What a helical minibinder needs against a DUF1266 domain protein

Our target was the DUF1266 domain-containing protein from Paenibacillus macerans, or possibly one domain of it. Everything here, from the structures to the verdicts, came out of a computer model; nobody measured binding at the bench.

Target sequence: MITLSLKKNEVANAEQLKDRIRTLLDADADLYREYRRIHRILFVLPEAARSKYIEARQGGGDHAKLVLVNHCLHQLPSGNIAGYGAAWAVALSRIGRAKGWLTAEEAWQYKLAAARFAQSCYDSWGEFFIAHSIGSLFSQPNPKLKETLLVTGMVSLMEGSSLLYRKAKWDMNLEPD

The binder was a 63-residue bundle of short helices.

Starting design: MDAKEYLDILEKTTEDEDLKKFLKKVKKKAKKLSKEEAQFLYKAIFAIIGFFDDDDEALKKFA

Let me show you how it sat. Most of the predicted contact came from the binder's third helix, residues 36 to 52. There Phe40, Phe46, Phe51 and Phe52 lay against greasy target residues, and Ala47 rested on the target's Ala87 and Trp88. From helix 2, Phe22 reached the target's Leu157, Met158 and Leu163. Polar contacts ringed this: binder Tyr6 hydrogen-bonded to target Arg94, Asp16 paired with Lys167, and Asp56 paired with Arg94. Near the C-terminus, Leu59 and Ala63 touched the target's Ala98.

Each trial edited the best design so far. A version predicted to be better replaced it; otherwise the edits were dropped.

Trial 1. The edits were Q39N and K43N, both on helix 3. They were predicted to be tolerated, with no real change, so the starting design remained the best design so far. Residue 39 had only grazed the target's Met1, and still did. Lys43 had lain against the target's Trp88, whereas Asn43 met the target's Met1 instead. Glu37 also lost its hydrogen bond to the backbone of target Lys146. Perhaps one contact at the rim simply stood in for another.

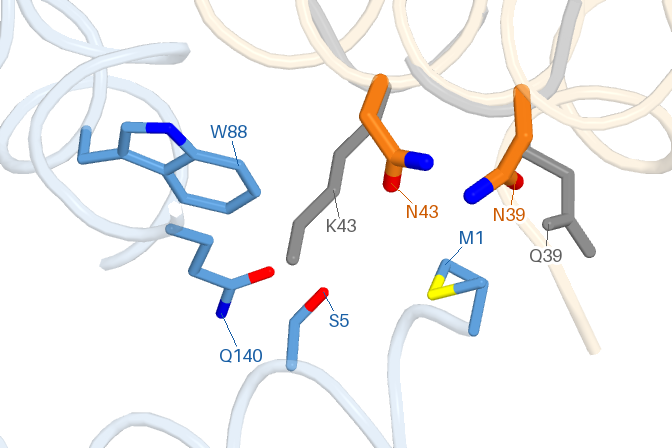
Close-up of K43N and Q39N, with the old side chains gray, the new ones orange and target residues Met1, Ser5, Trp88 and Gln140 blue. In every panel, a dashed line is a polar contact in that particular model; a bond that most other predictions lack is treated as absent in the text.

Trial 2. Next came D18S, at the start of helix 2, with A47I, in the middle of helix 3. The pair made a far poorer predicted binder, and the start stayed in place. Ile47 kept Ala47's neighbors, Ala87 and Trp88, and added target His132. Ser18 lost a hydrogen bond to target Ser162 but still touched Leu163, while Phe46 lost its contact with Trp88. One inference is that a purely greasy side chain sat awkwardly beside polar His132, though the two edits were not separated.

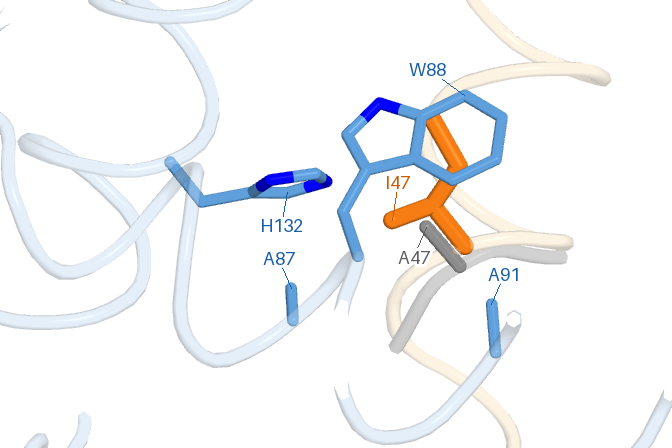
Close-up of A47I beside target residues Ala87, Trp88, Ala91 and His132.

Trial 3. This time the edits were A3L, on helix 1, and K25V, on helix 2. Computed binding stayed about level, and neither edit was carried forward. Leu3 grazed the target's Met1 and Ile2, little more than Ala3 had managed with Met1 alone. Val25 settled against target Leu157, which Lys25 had hardly met. Against that small greasy gain, Glu37 lost its hydrogen bond to the backbone of Lys146, so the two changes may roughly have cancelled.

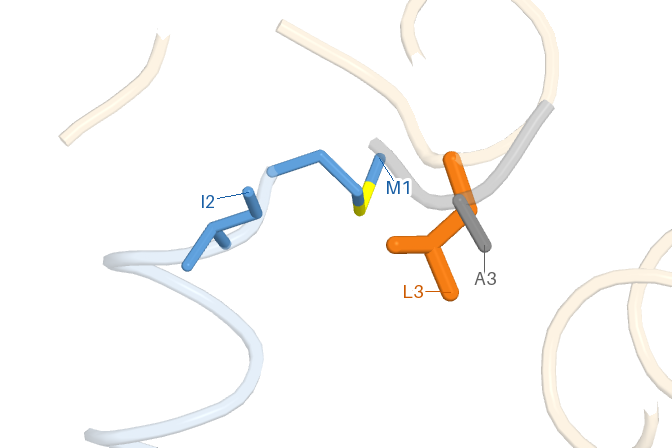
Close-up of A3L with target residues Met1 and Ile2.

Trial 4. Two helix 3 residues became aromatic: E37F and L41F. The double edit came out behind in the prediction, so the start was kept. Glu37 had touched target Leu145 and Leu150 and hydrogen-bonded to the backbone of Lys146; Phe37 met only Lys144. Leu41 had rested on Leu157, while Phe41 merely brushed Met154. Phenylalanine's side chain cannot hydrogen-bond as glutamate's does, which may be part of the loss, but L41F could share the blame.

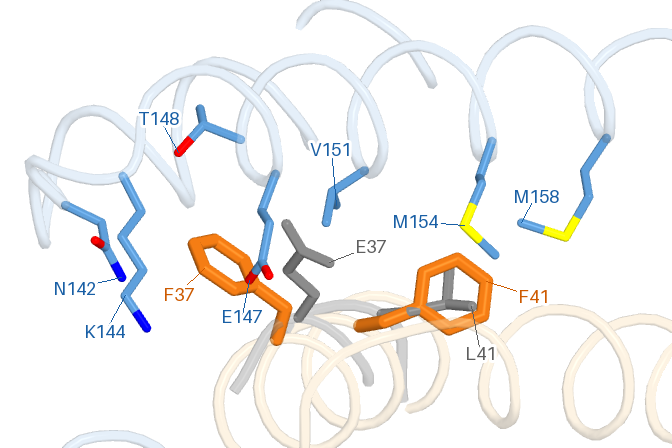
Close-up of E37F and L41F with target residues Asn142, Lys144, Glu147, Thr148, Val151, Met154 and Met158.

Trial 5. Three edits went in together: Y6R on helix 1, V26P on helix 2 and F46Y on helix 3. The trio was computed to be strongly unfavorable, and none was kept. Tyr6 had hydrogen-bonded to target Arg94, but Arg6 found no lasting partner, plausibly because two positive charges repel. Tyr46 touched Ala91 in place of Phe46's contacts with Ile2, Trp88 and Ile95. Pro26 gained Leu157. The trial cannot say which edit mattered most.

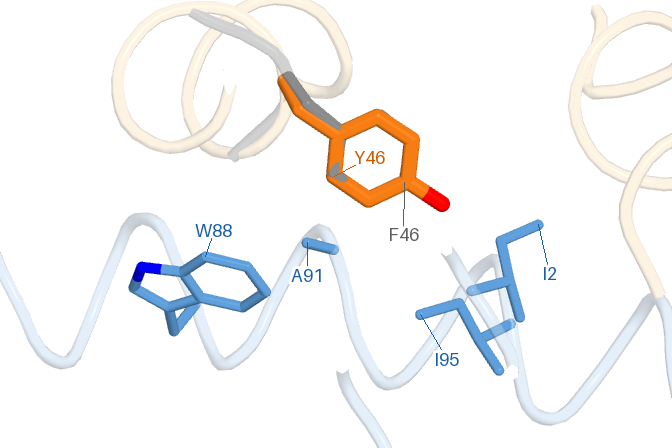
Close-up of F46Y with target residues Ile2, Trp88, Ala91 and Ile95.

Trial 6. The edits were D2H, near the N-terminus, K29G, on helix 2, and F46W, on helix 3. Predicted binding fell a long way, and the start held its place. Trp46 kept Trp88 and Ile95 and exchanged Ile2 for Ala91, so its contacts alone do not account for the drop. His2 lost the target's Met1. Gly29, having no side chain, lost Gly153 and Leu157, which may have contributed.

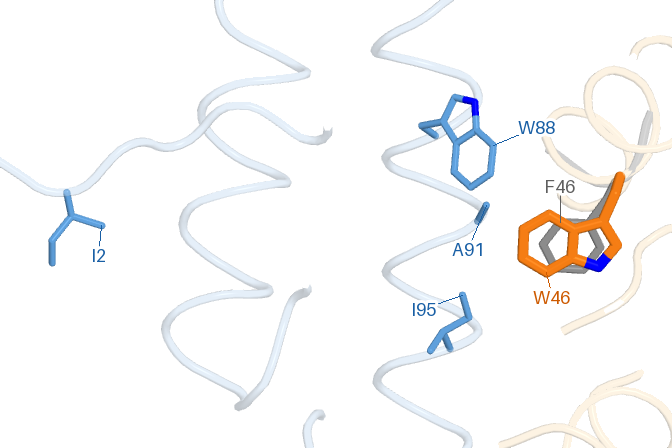
Close-up of F46W with target residues Ile2, Trp88, Ala91 and Ile95.

Trial 7. Both edits sat at the N-terminal end: M1Y and Y6E. Together they were predicted to be damaging, and the start remained the best design so far. Tyr1 leaned on target Ile95, replacing the backbone pairing that binder Met1 had made with the target's Met1 and Ile2. Glu6 gave up the hydrogen bond to Arg94 and gained no steady contact, even though its charge is opposite to arginine's. Leu59 and Ala63 also lost touch with Arg94 and Ala98. Those scattered losses fit the result, without assigning it to either edit.

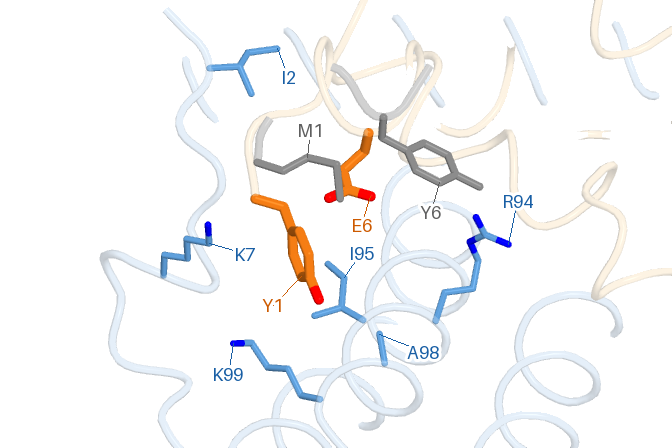
Close-up of M1Y and Y6E with target residues Ile2, Lys7, Arg94, Ile95, Ala98 and Lys99.

Trial 8. Here the edits were D18R and F22Y on helix 2, plus F40N on helix 3. This version was a poorer predicted binder, and all three were dropped. The whole binder shifted on the target. Arg18 now lay close to target Arg166, a like charge. Tyr22 hydrogen-bonded to the backbone of Ser156 but lost Leu157 and Met158, and Asn40 bonded to Gln140 in place of the greasy Leu137 and Leu150. An inference is that polar gains did not repay the lost greasy contact.

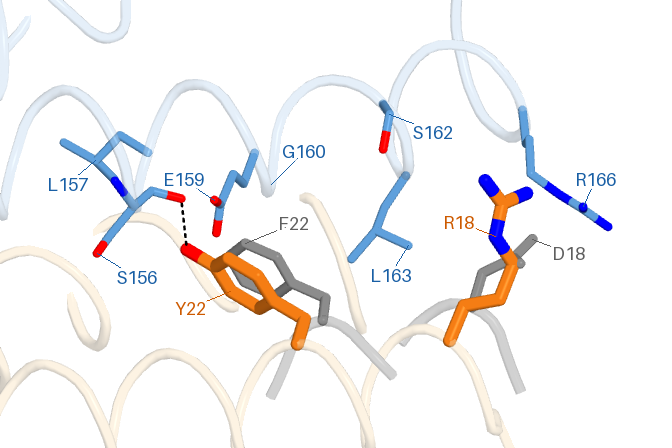
Close-up of F22Y and D18R with target residues Ser156, Leu157, Glu159, Gly160, Ser162, Leu163 and Arg166.

Trial 9. Two phenylalanines were edited: F22I on helix 2 and F52Y at the end of helix 3. Computed binding went down sharply, and the start stayed. Ile22 held Ser161 and Leu163 but lost Leu157 and Met158. Tyr52 kept Leu163, Leu164 and Lys167 but lost Trp125, Phe129 and Met158. Less greasy, aromatic contact at this end of the interface probably hurt, though the two positions were not told apart.

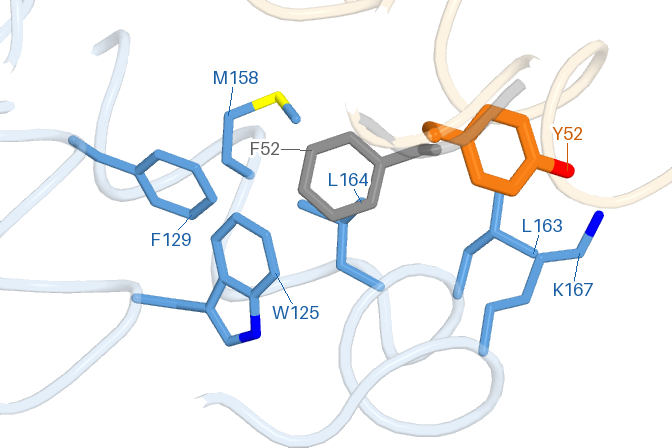
Close-up of F52Y with target residues Trp125, Phe129, Met158, Leu163, Leu164 and Lys167.

Trial 10. The edits were F22E and K29H, both on helix 2. The result was computed to be unfavorable, and neither was retained. Phe22 had covered Leu157, Met158, Ser161 and Leu163; Glu22 only skimmed Gly160 and Leu163. His29 brushed Gly153 and lost Leu157. A negative charge is a poor match for a greasy patch, so F22E is a reasonable suspect, but not an isolated one.

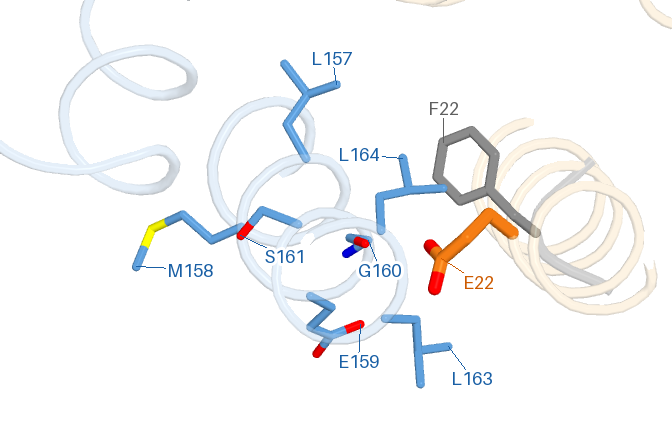
Close-up of F22E with target residues Leu157, Met158, Glu159, Gly160, Ser161, Leu163 and Leu164.

Trial 11. Helix 3 took three edits: F40M, A44L and A47W. They were predicted to be severely damaging, and the start went on unchanged. Yet the contacts looked respectable. Met40 still met Leu137 and Leu150, Leu44 added His132 and Ser133, and Trp47 touched Trp88 and His132. Phe46 did lose Trp88. The listed contacts do not explain so large a fall; crowding from the bigger side chains is one possibility.

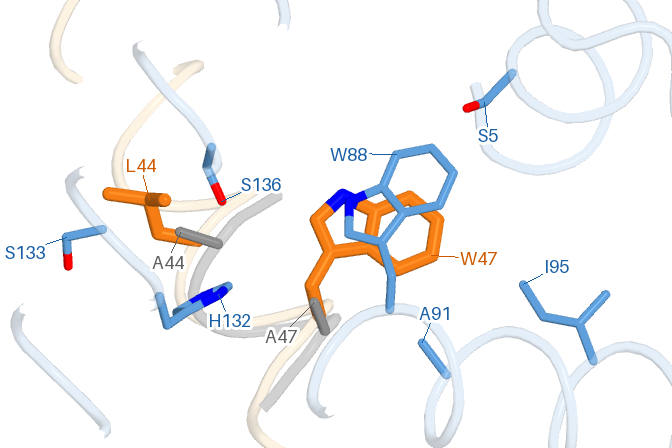
Close-up of A47W and A44L with target residues Ser5, Trp88, Ala91, Ile95, His132, Ser133 and Ser136.

Trial 12. The edits were D18G on helix 2, K43Q on helix 3 and D54E in the loop that follows it. Predicted binding was roughly unchanged, so the start was kept. Gly18 lost the hydrogen bond to Ser162 and only grazed Leu163 and Leu164. Gln43 moved from Trp88 to the target's Met1, and Glu54 had no steady contact. Meanwhile Leu19, Phe52 and Leu59 each picked up a greasy neighbor, which may have balanced the losses.

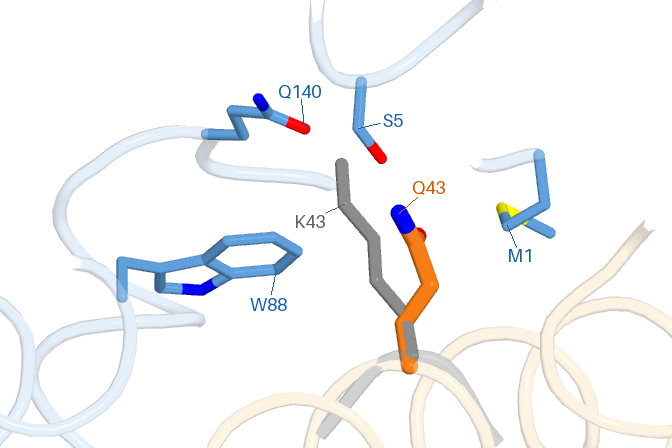
Close-up of K43Q with target residues Met1, Ser5, Trp88 and Gln140.

Trial 13. This round combined M1W at the N-terminus with E37S and F40W on helix 3. It came out behind in the prediction, and the start remained. Trp40 touched Gln140 instead of Ser136, Leu137 and Leu150. Ser37, a much shorter residue than glutamate, barely reached Glu147 and Leu150 and lost its bond to the Lys146 backbone. Trp1 only skimmed Ile2 and Thr3. Weaker contact at all three sites fits the outcome, with no way to rank them.

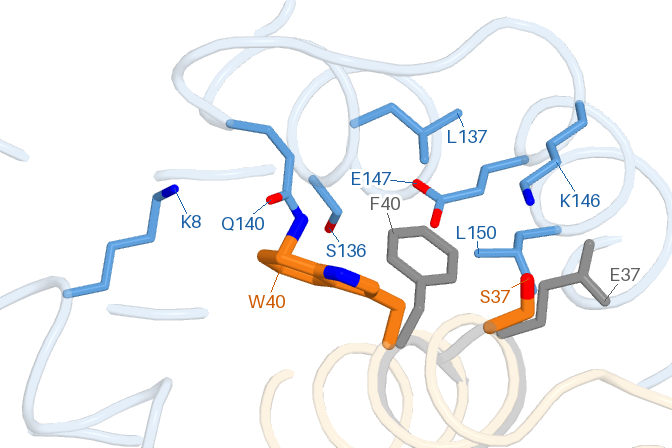
Close-up of F40W and E37S with target residues Lys8, Ser136, Leu137, Gln140, Lys146, Glu147 and Leu150.

Trial 14. The edits were D2Y on helix 1 and F51L on helix 3. The pair was a poorer predicted binder, and the start was retained. Tyr2 kept the target's Met1 and added Leu4. Leu51 held Val90, Trp125 and Phe128 but lost Ala86 and Ala115. Leucine is smaller than phenylalanine and not aromatic, so it may have filled this greasy site less fully, although D2Y was changed as well.

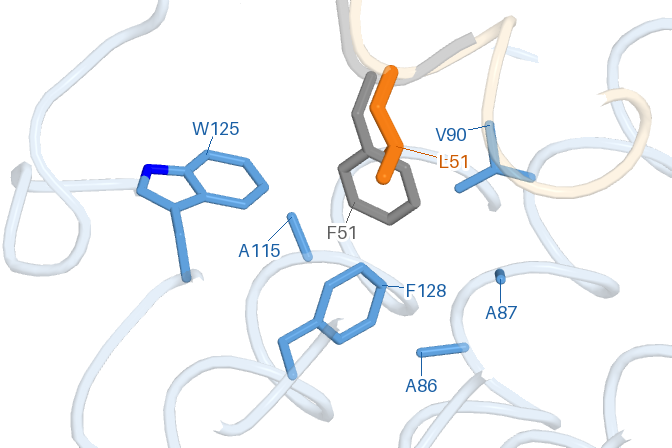
Close-up of F51L with target residues Ala86, Ala87, Val90, Ala115, Trp125 and Phe128.

Trial 15. Next were A3Y on helix 1 and L19I on helix 2. The pair came out ahead in the prediction, and both edits were carried forward. Ala3 had hardly met the target's Met1, whereas Tyr3 lay against Trp88. Ile19 kept Leu19's one neighbor, Leu163. Phe46 and Phe51 also gained Ala91 and Ala87. The new aromatic contact at Trp88 is the likelier source of the gain, but the edits were not tried apart.

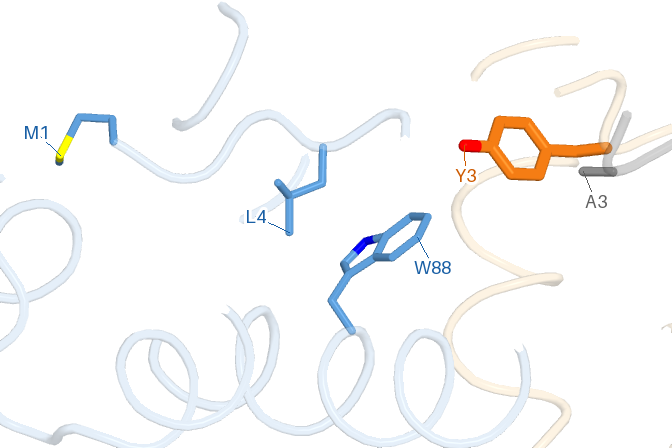
Close-up of A3Y with target residues Met1, Leu4 and Trp88.

Trial 16. Working from that new best, this trial edited helix 3 three times: E37Q, F46M and A47E. Computed binding dropped heavily, and the trial 15 design stood. Glu47 hydrogen-bonded to Trp88 and His132, yet Met46 barely touched Trp88 and Ala91 and lost Ile95. Tyr3 came away from Trp88, and Gln37 kept only Leu150. Perhaps a full negative charge at 47 was costly among mostly greasy neighbors, but the weakened position 46 could equally be responsible.

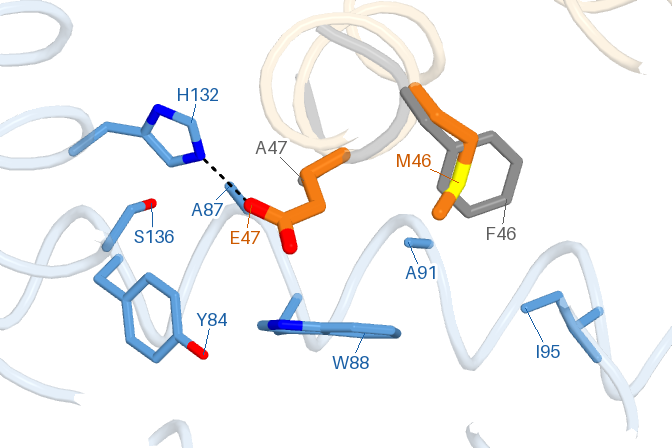
Close-up of A47E and F46M with target residues Tyr84, Ala87, Trp88, Ala91, Ile95, His132 and Ser136.

Trial 17. The edits were A47Q on helix 3, D56Y in the following loop and A63V at the C-terminus. The set was predicted to be advantageous, and all three joined the best design so far. Gln47 touched Ala87, Trp88 and Ala91 and hydrogen-bonded to Trp88 and His132. Tyr56 gave up the salt bridge to Arg94 for contact with Arg97 and Ala98. Val63 added Ile95 and Lys99, and its backbone bonded to Thr3 and Lys99. An uncharged polar side chain plausibly suited the mixed surroundings of 47, but credit must be shared.

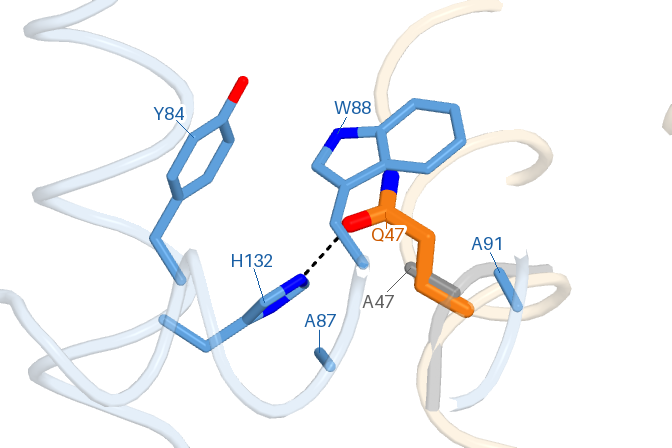
Close-up of A47Q with target residues Tyr84, Ala87, Trp88, Ala91 and His132.

Trial 18. The edits were D2T on helix 1 and A44L on helix 3. This version was a poorer predicted binder, and the trial 17 design was kept. Thr2 rested on the target's Met1, and Leu44 gained His132, Ser133 and Met154, so both edited residues touched more than before. Elsewhere, Gln47 lost its hydrogen bond to Trp88, Glu37 lost Leu150, and the Val63 backbone lost Thr3. Leucine's extra bulk may have disturbed its neighbors.

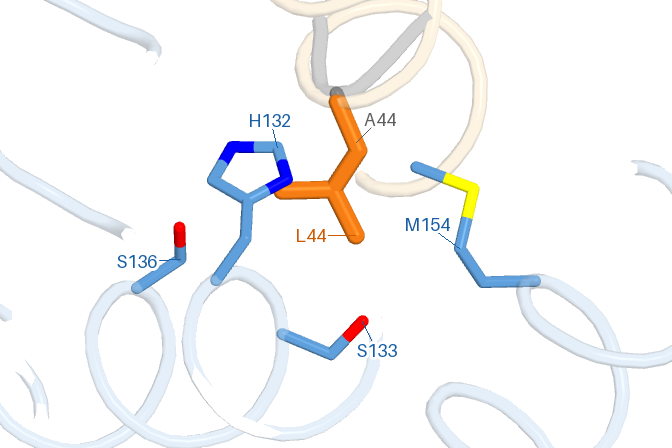
Close-up of A44L with target residues His132, Ser133, Ser136 and Met154.

That left the trial 17 design as the overall best, predicted to be far better than the start. It carried A3Y, L19I, A47Q, D56Y and A63V.

Final design: MDYKEYLDILEKTTEDEDIKKFLKKVKKKAKKLSKEEAQFLYKAIFQIIGFFDDDYEALKKFV

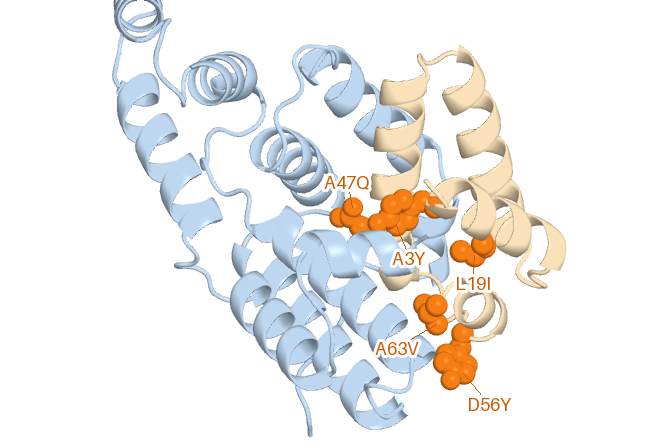
The whole final complex, with the target pale blue, the binder pale orange and the side chains that differ from the start shown as orange spheres.

So what did this target want from a binder, as far as the predictions go? Above all, they favored a greasy, largely aromatic face. Phe40, Phe46, Phe51 and Phe52 on helix 3, with Phe22 on helix 2, carried it, and every trial that replaced one of them lost ground. Those edits always had company, so the advice is to keep these phenylalanines, not to treat each as proven essential.

Position 47 called for more care. Isoleucine, tryptophan and glutamate all appeared in badly losing sets, while glutamine appeared in a winning one. The predictions favor a neutral polar side chain there, able to bond to the target's Trp88 and His132. Next door, Ala44 is best left small, since leucine was in a losing set both times.

Around the edge, tyrosine at 3 looked useful where leucine made no real difference, and Tyr6 is worth keeping for Arg94, since neither arginine nor glutamate held that contact. Glu37 is also best left alone: phenylalanine, serine and glutamine there all came in losing sets. Position 43 looked forgiving, as asparagine and glutamine were both tolerated. Valine at 63 and tyrosine at 56 came with a gain, though their shares are unknown.

Charge deserves a measured view. Acidic residues suit the target's lysines and arginines, as in the Asp16 pairing with Lys167, and arginine at 6 or 18 is best avoided near Arg94 and Arg166. Still, not every polar contact was indispensable: glycine at 18 was tolerated in its set, and the best design gave up the Asp56 salt bridge. Finally, more contacts did not guarantee a better prediction, as leucine at 44 reminds us.